The target is a ribosomal protein N-acetylase, an acetyltransferase from Paenibacillaceae.

Target sequence: MTDMKAEHDGDGGLPVELRGMRIVPMSAAHAEAICSWRYPPPYDRFNWPSWEEMSARGIEFGDPWLRETQYAAVLNVRDELIGYVQFFPLLKVTRLGLGLRPDLCGKGAGAVLTRLAAEEALRRSPGDEVDLEVLAWNTRAIRAYEKAGFVLDDTYCRQTSAGPEMFHCMVYRPAIPQAPNHPF

Starting minibinder sequence: MRFVALFAGSERMSEYVLSLLRRLFRDLLKGAIGRRNRRQLERLREDHPEVYEELREEAERER

Here is the predicted structure of the unmutated complex.
Amino acid sequence: MTDMKAEHDGDGGLPVELRGMRIVPMSAAHAEAICSWRYPPPYDRFNWPSWEEMSARGIEFGDPWLRETQYAAVLNVRDELIGYVQFFPLLKVTRLGLGLRPDLCGKGAGAVLTRLAAEEALRRSPGDEVDLEVLAWNTRAIRAYEKAGFVLDDTYCRQTSAGPEMFHCMVYRPAIPQAPNHPF
Amino acid sequence: MRFVALFAGSERMSEYVLSLLRRLFRDLLKGAIGRRNRRQLERLREDHPEVYEELREEAERER
């Protein structure tokens, strides 16, 4: 007897707080909560400024228009905030930014979130490629992106506020149904 | 606000994309930006050559 439950529970191996991920419009309350997140080193560079600063200065999702047009919140099956996505509109490319709530990192959810975000990017802009940039030392994120279907495309050095840093650019290569496609 | 219609959207979306493209030009002049980032500048040159030239000149003045 085949166990059909395993096939129908795509994220069933995740803790319950990470199941049923869905992308929704980011609210001001979601944005404020994200600004309170604090990552442990070396990921603390991903901390956002305070919500007061973000909203007062219109930084990223502190700006209501950017929040509505480029950002989204990620909720679990219990409608708890667990992450966020940015869909940055380049020319013929949607570049992703992603984040998980700090206490949920390292639990296998990164690949599920990343694939969900990449598929939503394609739904929003069907003709775009989907890519992302990741710091080359961030092997945790790189592994999650690879599991989601991203492939390393290039490596280069960029100037950042912390000086020169090495980045990877990774491109989404979704599985496409394979059928014999030669004419008979 | 000559870049407003570049991406056929609101002025705010255009300004944010242009801000990234300005950064890419600055990175290009420093010698390394990667193939996909260079392709973005090439697409800008192909689709909006006036905008491309203006951003290029701006980046060279800041060099």
């Amino acid at each position: 007897m085949t166990d059909m439950k395993a096939e129908h529970d795509g994220d069933g191996g995740l803790p319950v707080e990470l199941r049923g991920m869905r992308i929704v419009p980011m609210s001001a309350a979601h944005a404020e909560a994200i600004c309170s997140w604090r990552y442990p080193p070396p990921y603390d560079r991903f901390n956002w400024p305070s919500w007061e600063e973000m909203s007062a200065r219109g930084i990223e999702f502190g700006d209501p228009w950017l929040r509505e047009t480029q950002y989204a919140a990620v909720l679990n099956v219990r409608d708890e905030l667990i992450g966020y996505v940015q869909f940055f509109p380049l020319l013929k490319v949607t570049r992703l930014g992603l984040g998980l709530r700090p206490d949920l990192c390292g639990k296998g959810a990164g690949a599920v979130l990343t694939r969900l975000a990449a598929e939503e990017a394609l739904r929003r802009s069907p003709g775009d490629e989907v890519d992302l940039e990741v710091l080359a030392w961030n092997t945790r994120a790189i592994r999650a992106y690879e599991k989601a279907g991203f492939v390393l495309d290039d490596t280069y050095c960029r100037q950042t506020s912390a000086g020169p840093e090495m980045f990877h650019c990774m491109v989404y290569r979704p599985a496409i149904p394979q059928a014999p496609n030669h004419p008979f | 606000m000559r870049f407003v219609a570049l991406f056929a959207g609101s002025e705010r979306m255009s300004e944010y994309v242009l801000s990234l493209l300005r950064r890419l030009f600055r990175d290009l002049l420093k010698g390394a930006i990667g193939r996909r980032n260079r392709r973005q500048l090439e697409r800008l040159r192909e689709d909006h050559p006036e905008v491309y030239e203006e951003l290029r000149e701006e980046a060279e003045r800041e060099r």

All structures and effects described here are computational, so each verdict rests on a prediction and not on an assay.

## Mutant 1: R12→K and Q40→M

Combining R12→K and Q40→M in the starting binder is predicted to be severely damaging. The binder's R12 lies in a loop and makes no lasting contact, whereas Q40, in helix 2, rests against target L90 and L91 and hydrogen-bonds to the L91 backbone. The mutant cannot be placed reliably on the target, and the starting design remains the current lead.

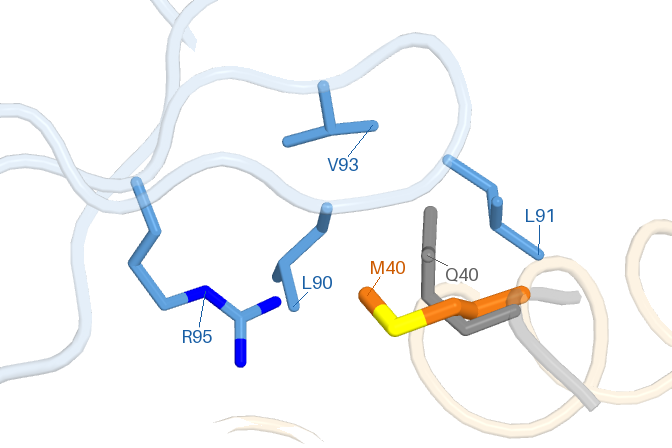
Q40→M near target L90, L91, V93 and R95, with the old side chain in gray, the new one in orange and target residues in blue. The close-ups each come from a single predicted structure, whose polar contacts are dashed; only those that persist from model to model count as bonds in the text.

## Mutant 2: Q40→M

With Q40→M alone, predicted affinity again falls sharply, so this mutation suffices to explain the previous loss. No dependable binding mode emerges. Methionine is similar to glutamine in length but lacks its amide, which suggests that the hydrogen bond to the target's L91 backbone helps to position helix 2.

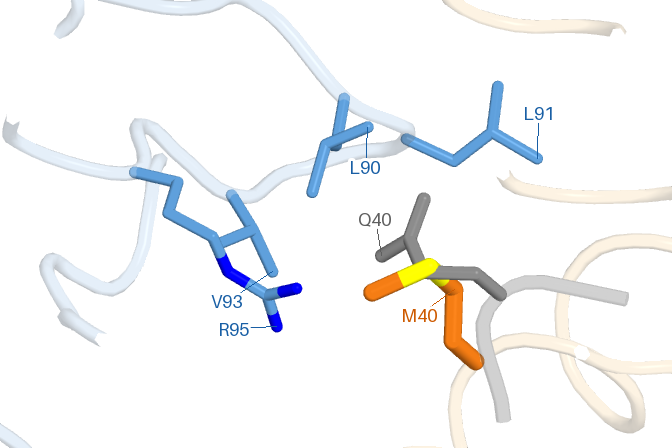
Q40→M beside target L90, L91, V93 and R95.

## Mutant 3: R12→M and L44→I

The pair R12→M and L44→I is predicted to be tolerated, but brings no gain and is not kept. Binder position 12 still has no stable partner, while I44 in helix 2 lies against target L91 as leucine did. Either aliphatic shape appears to serve.

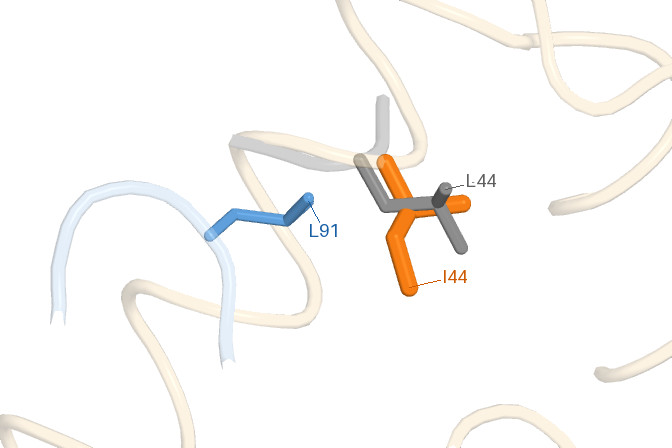
L44→I next to target L91.

## Mutant 4: R12→N and R35→V

Together, R12→N and R35→V are predicted to weaken binding. R35, in binder helix 2, forms salt bridges with target D153 and D154 and a hydrogen bond to the D153 backbone. Valine retains only the packing and main-chain hydrogen bond with D154, although binder R36 picks up a salt bridge to D153. Since position 12 stays unengaged, the loss of R35 from this acidic patch is the likelier cause.

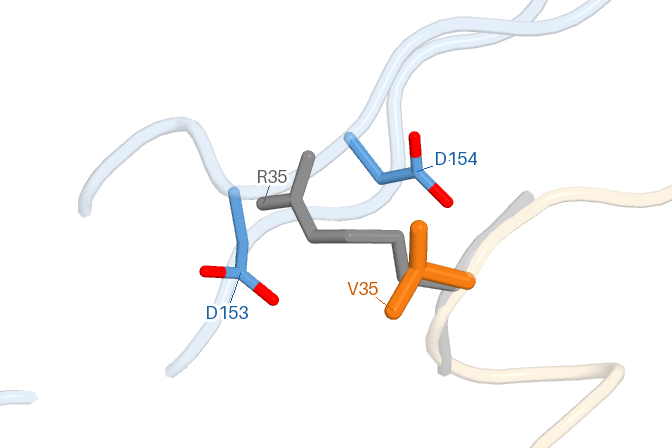
R35→V with target D153 and D154.

## Mutant 5: R43→A

R43→A leaves predicted affinity essentially unchanged, and the current lead stands. In binder helix 2, the arginine contacts target L91 and hydrogen-bonds to its backbone, whereas alanine only grazes that residue. These interactions seem dispensable, even though they resemble those of binder Q40.

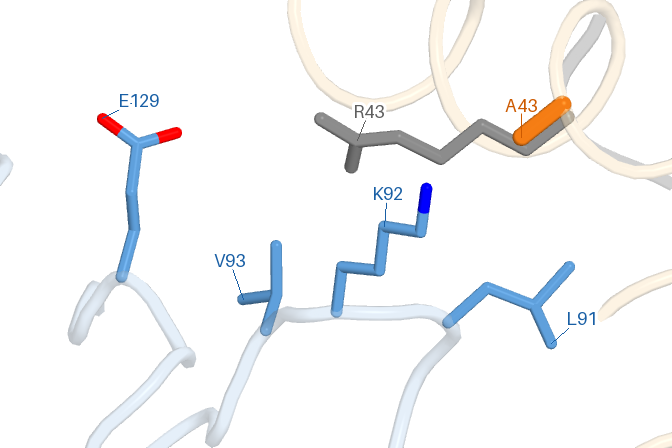
R43→A near target L91, K92, V93 and E129.

## Mutant 6: N37→Y

A large predicted loss follows N37→Y. This asparagine in binder helix 2 hydrogen-bonds to target R95, E133 and Y156, a role suited to a compact amide that both donates and accepts. A tyrosine ring is probably too bulky for the site, though the mutant's placement is too uncertain to confirm this.

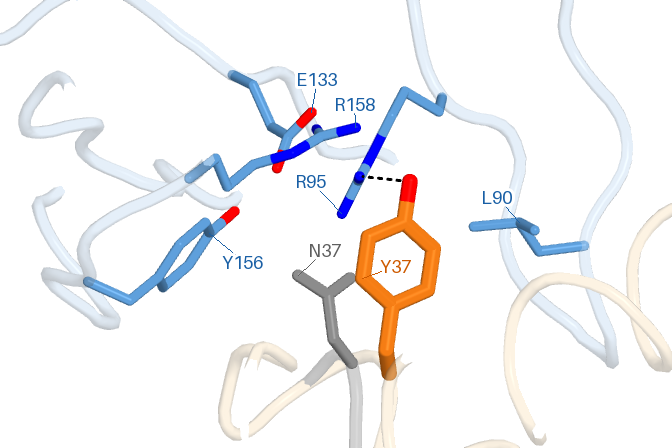
N37→Y among target L90, R95, E133, Y156 and R158.

## Mutant 7: Q40→K and R43→K

The modelled interface deteriorates badly with Q40→K and R43→K. Both original residues hydrogen-bond to the backbone of target L91, and with the lysines no credible arrangement of the complex is found. Because binder position 43 accepts alanine while position 40 rejects methionine, removal of the glutamine is the more plausible cause.

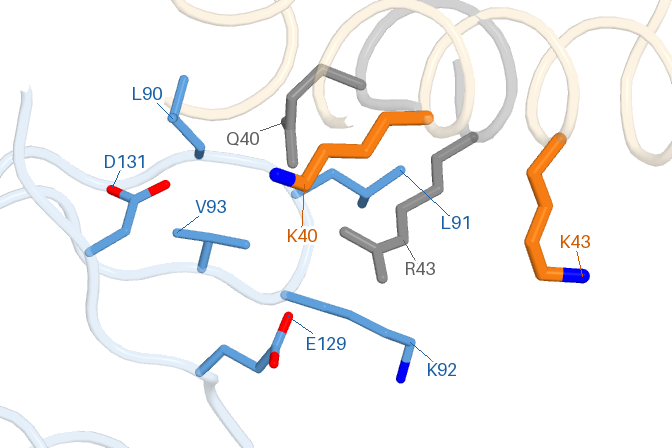
Q40→K and R43→K with target L90, L91, K92, V93, E129 and D131.

## Mutant 8: R12→W and V17→L

Combining R12→W and V17→L is predicted to be advantageous, and both mutations enter the current lead. In binder helix 1, V17 touches target P89, whereas the longer leucine meets L90, and the neighbouring binder residue Y16 gains contact with target F88. W12 has no persistent partner on the target. Better hydrophobic packing along helix 1 is a reasonable explanation, but neither mutation is tested alone.

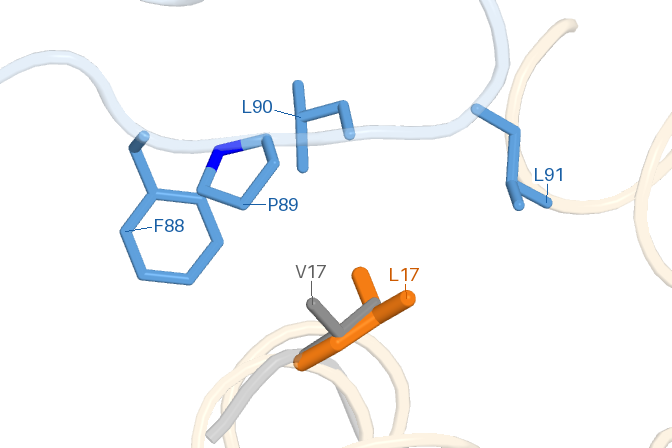
V17→L beside target F88, P89, L90 and L91.

## Mutant 9: L6→I

L6→I is predicted to be neutral, so the current lead keeps its leucine. Neither side chain at this binder loop position engages the target consistently, which fits the lack of effect.

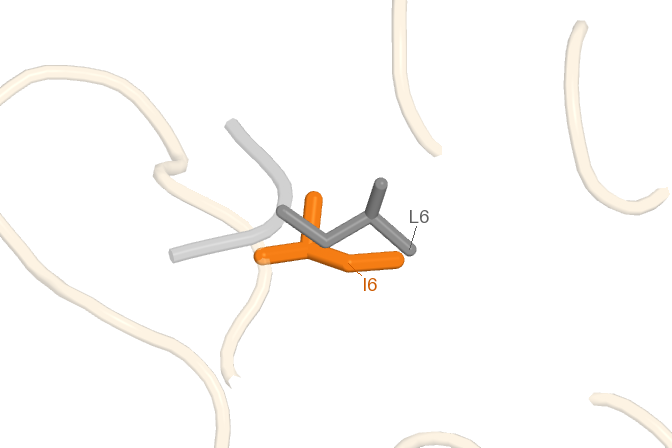
L6→I, with no target residue near enough to be drawn.

## Mutant 10: R35→K and R36→H

Predicted affinity falls steeply when R35→K accompanies R36→H. In binder helix 2, R36 forms salt bridges with target E129 and D131 and lies against D131, D153, C169 and V171, despite the nearby positive charges of target R95 and R173. Histidine, shorter and mostly uncharged, manages only a hydrogen bond to D153 and contact with C169. Binder K35 preserves the backbone hydrogen bonds but loses the salt bridges to target D153 and D154. Ion pairs thus disappear at both positions, and both mutations may contribute.

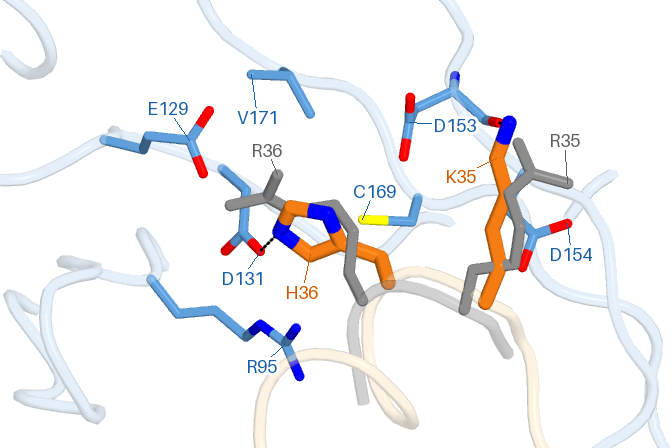
R35→K and R36→H among target R95, E129, D131, D153, D154, C169 and V171.

## Mutant 11: K30→L and R35→M

K30→L with R35→M is predicted to be damaging. In binder helix 1, K30 only brushes target Q159, and leucine makes no regular contact. M35 keeps just the main-chain hydrogen bond to target D154. Elsewhere, binder M1 leaves target W65, and binder R36 again pairs with target D153. The parallel with R35→V suggests that a nonpolar residue at position 35 serves the target's aspartates poorly.

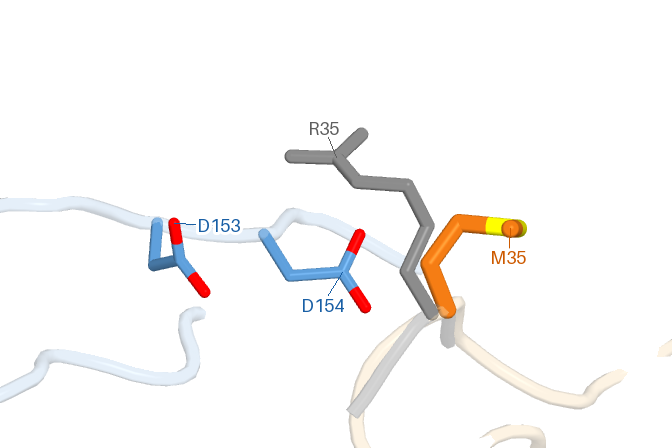
R35→M beside target D153 and D154.

## Mutant 12: L20→S

L20→S gives a predicted loss. The leucine, in binder helix 1, sits against target F88 and L90. Serine gives up L90, touches F88 and P89, and hydrogen-bonds to target Q70 and the P89 backbone. Other contacts rearrange: binder L21, R23 and D27 engage target L91, F88 and R158, respectively, while binder Y16 loses target F88 and binder N37 loses target Y156. The new interactions apparently do not replace a substantial hydrophobic side chain.

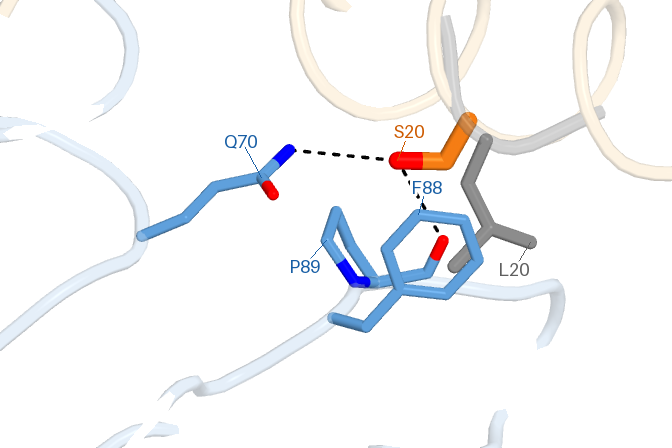
L20→S with target Q70, F88 and P89, the old binder superimposed on the new pose.

## Mutant 13: L6→I and L20→F

Together, L6→I and L20→F are predicted to strengthen binding, and both pass into the current lead. I6 still forms no lasting contact and is neutral alone, which points to F20. Phenylalanine meets target F88 and L90 as leucine did, but its ring probably covers them more fully. Binder D27 also gains a salt bridge with target R158, although this appears with L20→S too and so does not ensure a gain.

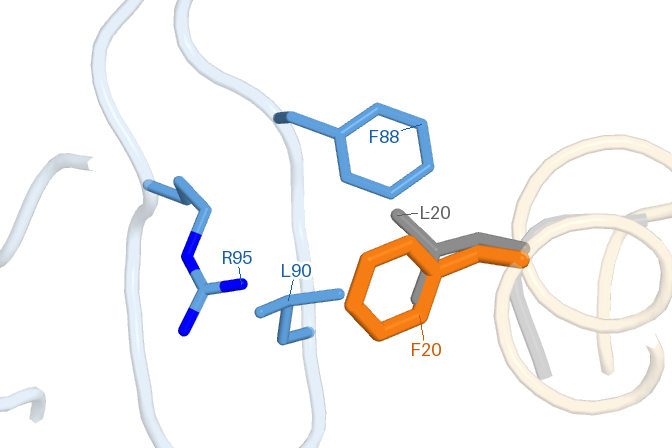
L20→F near target F88, L90 and R95.

## Mutant 14: D27→E and R36→W

The pair D27→E and R36→W is predicted to weaken binding greatly. E27, in binder helix 1, preserves the salt bridge to target R158. W36 contacts target E129, D131, C169 and V171 and hydrogen-bonds to D131, but cannot form arginine's ion pairs. The binder shifts: its R35 loses packing with target D154 and its N37 loses the bond to target E133, while its D47 pairs with target K92. The likeliest reading is that bulk cannot substitute for charge at position 36.

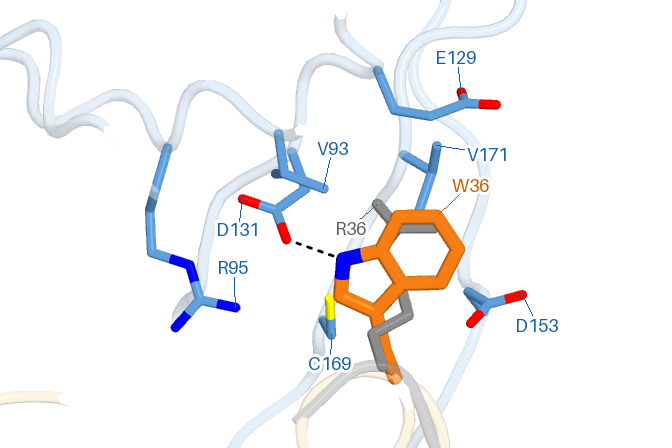
R36→W among target V93, R95, E129, D131, D153, C169 and V171.

## Mutant 15: F20→W

With F20→W, predicted affinity rises, and the mutant becomes the current lead. Tryptophan has the same partners as phenylalanine, target F88 and L90, so the contacts alone do not explain the gain. Its larger ring plausibly buries more of this patch, consistent with the preference for leucine over serine and phenylalanine over leucine.

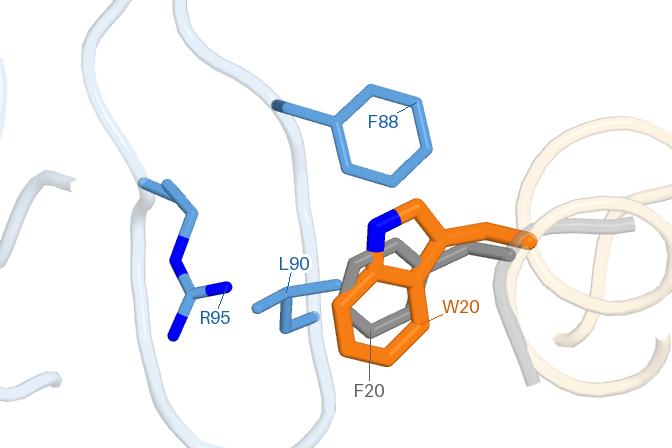
F20→W beside target F88, L90 and R95.

## The final design and the target's preferences

The best design of the series is mutant 15, which differs from the start by L6→I, R12→W, V17→L and L20→W. Its interface is modelled with confidence, and it is predicted to bind far more strongly than the starting design.

Final sequence: MRFVAIFAGSEWMSEYLLSWLRRLFRDLLKGAIGRRNRRQLERLREDHPEVYEELREEAERER

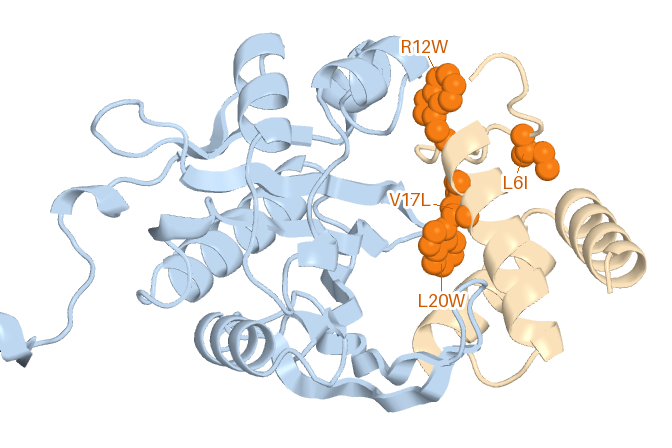
The whole final complex, with the target in pale blue, the binder in pale orange and side chains that differ from the start as orange spheres.

The predictions favor a binder that joins hydrophobic packing in helix 1 to specific polar contacts in helix 2. Against the target's F88, L90 and L91, they prefer a large aromatic residue at binder position 20, with tryptophan the best of those tried, and probably leucine at position 17. In helix 2, they favor arginine at 35 for target D153 and D154, arginine at 36 for target E129 and D131, asparagine at 37 for target R95, E133 and Y156, and glutamine at 40 for the target's L91 backbone.

Binder positions 6, 12, 43 and 44 appear more permissive. The changes to avoid, on these predictions, are a small polar residue at 20, a bulky ring at 37, loss of the amide at 40, and replacements at 35 or 36 that give up their salt bridges.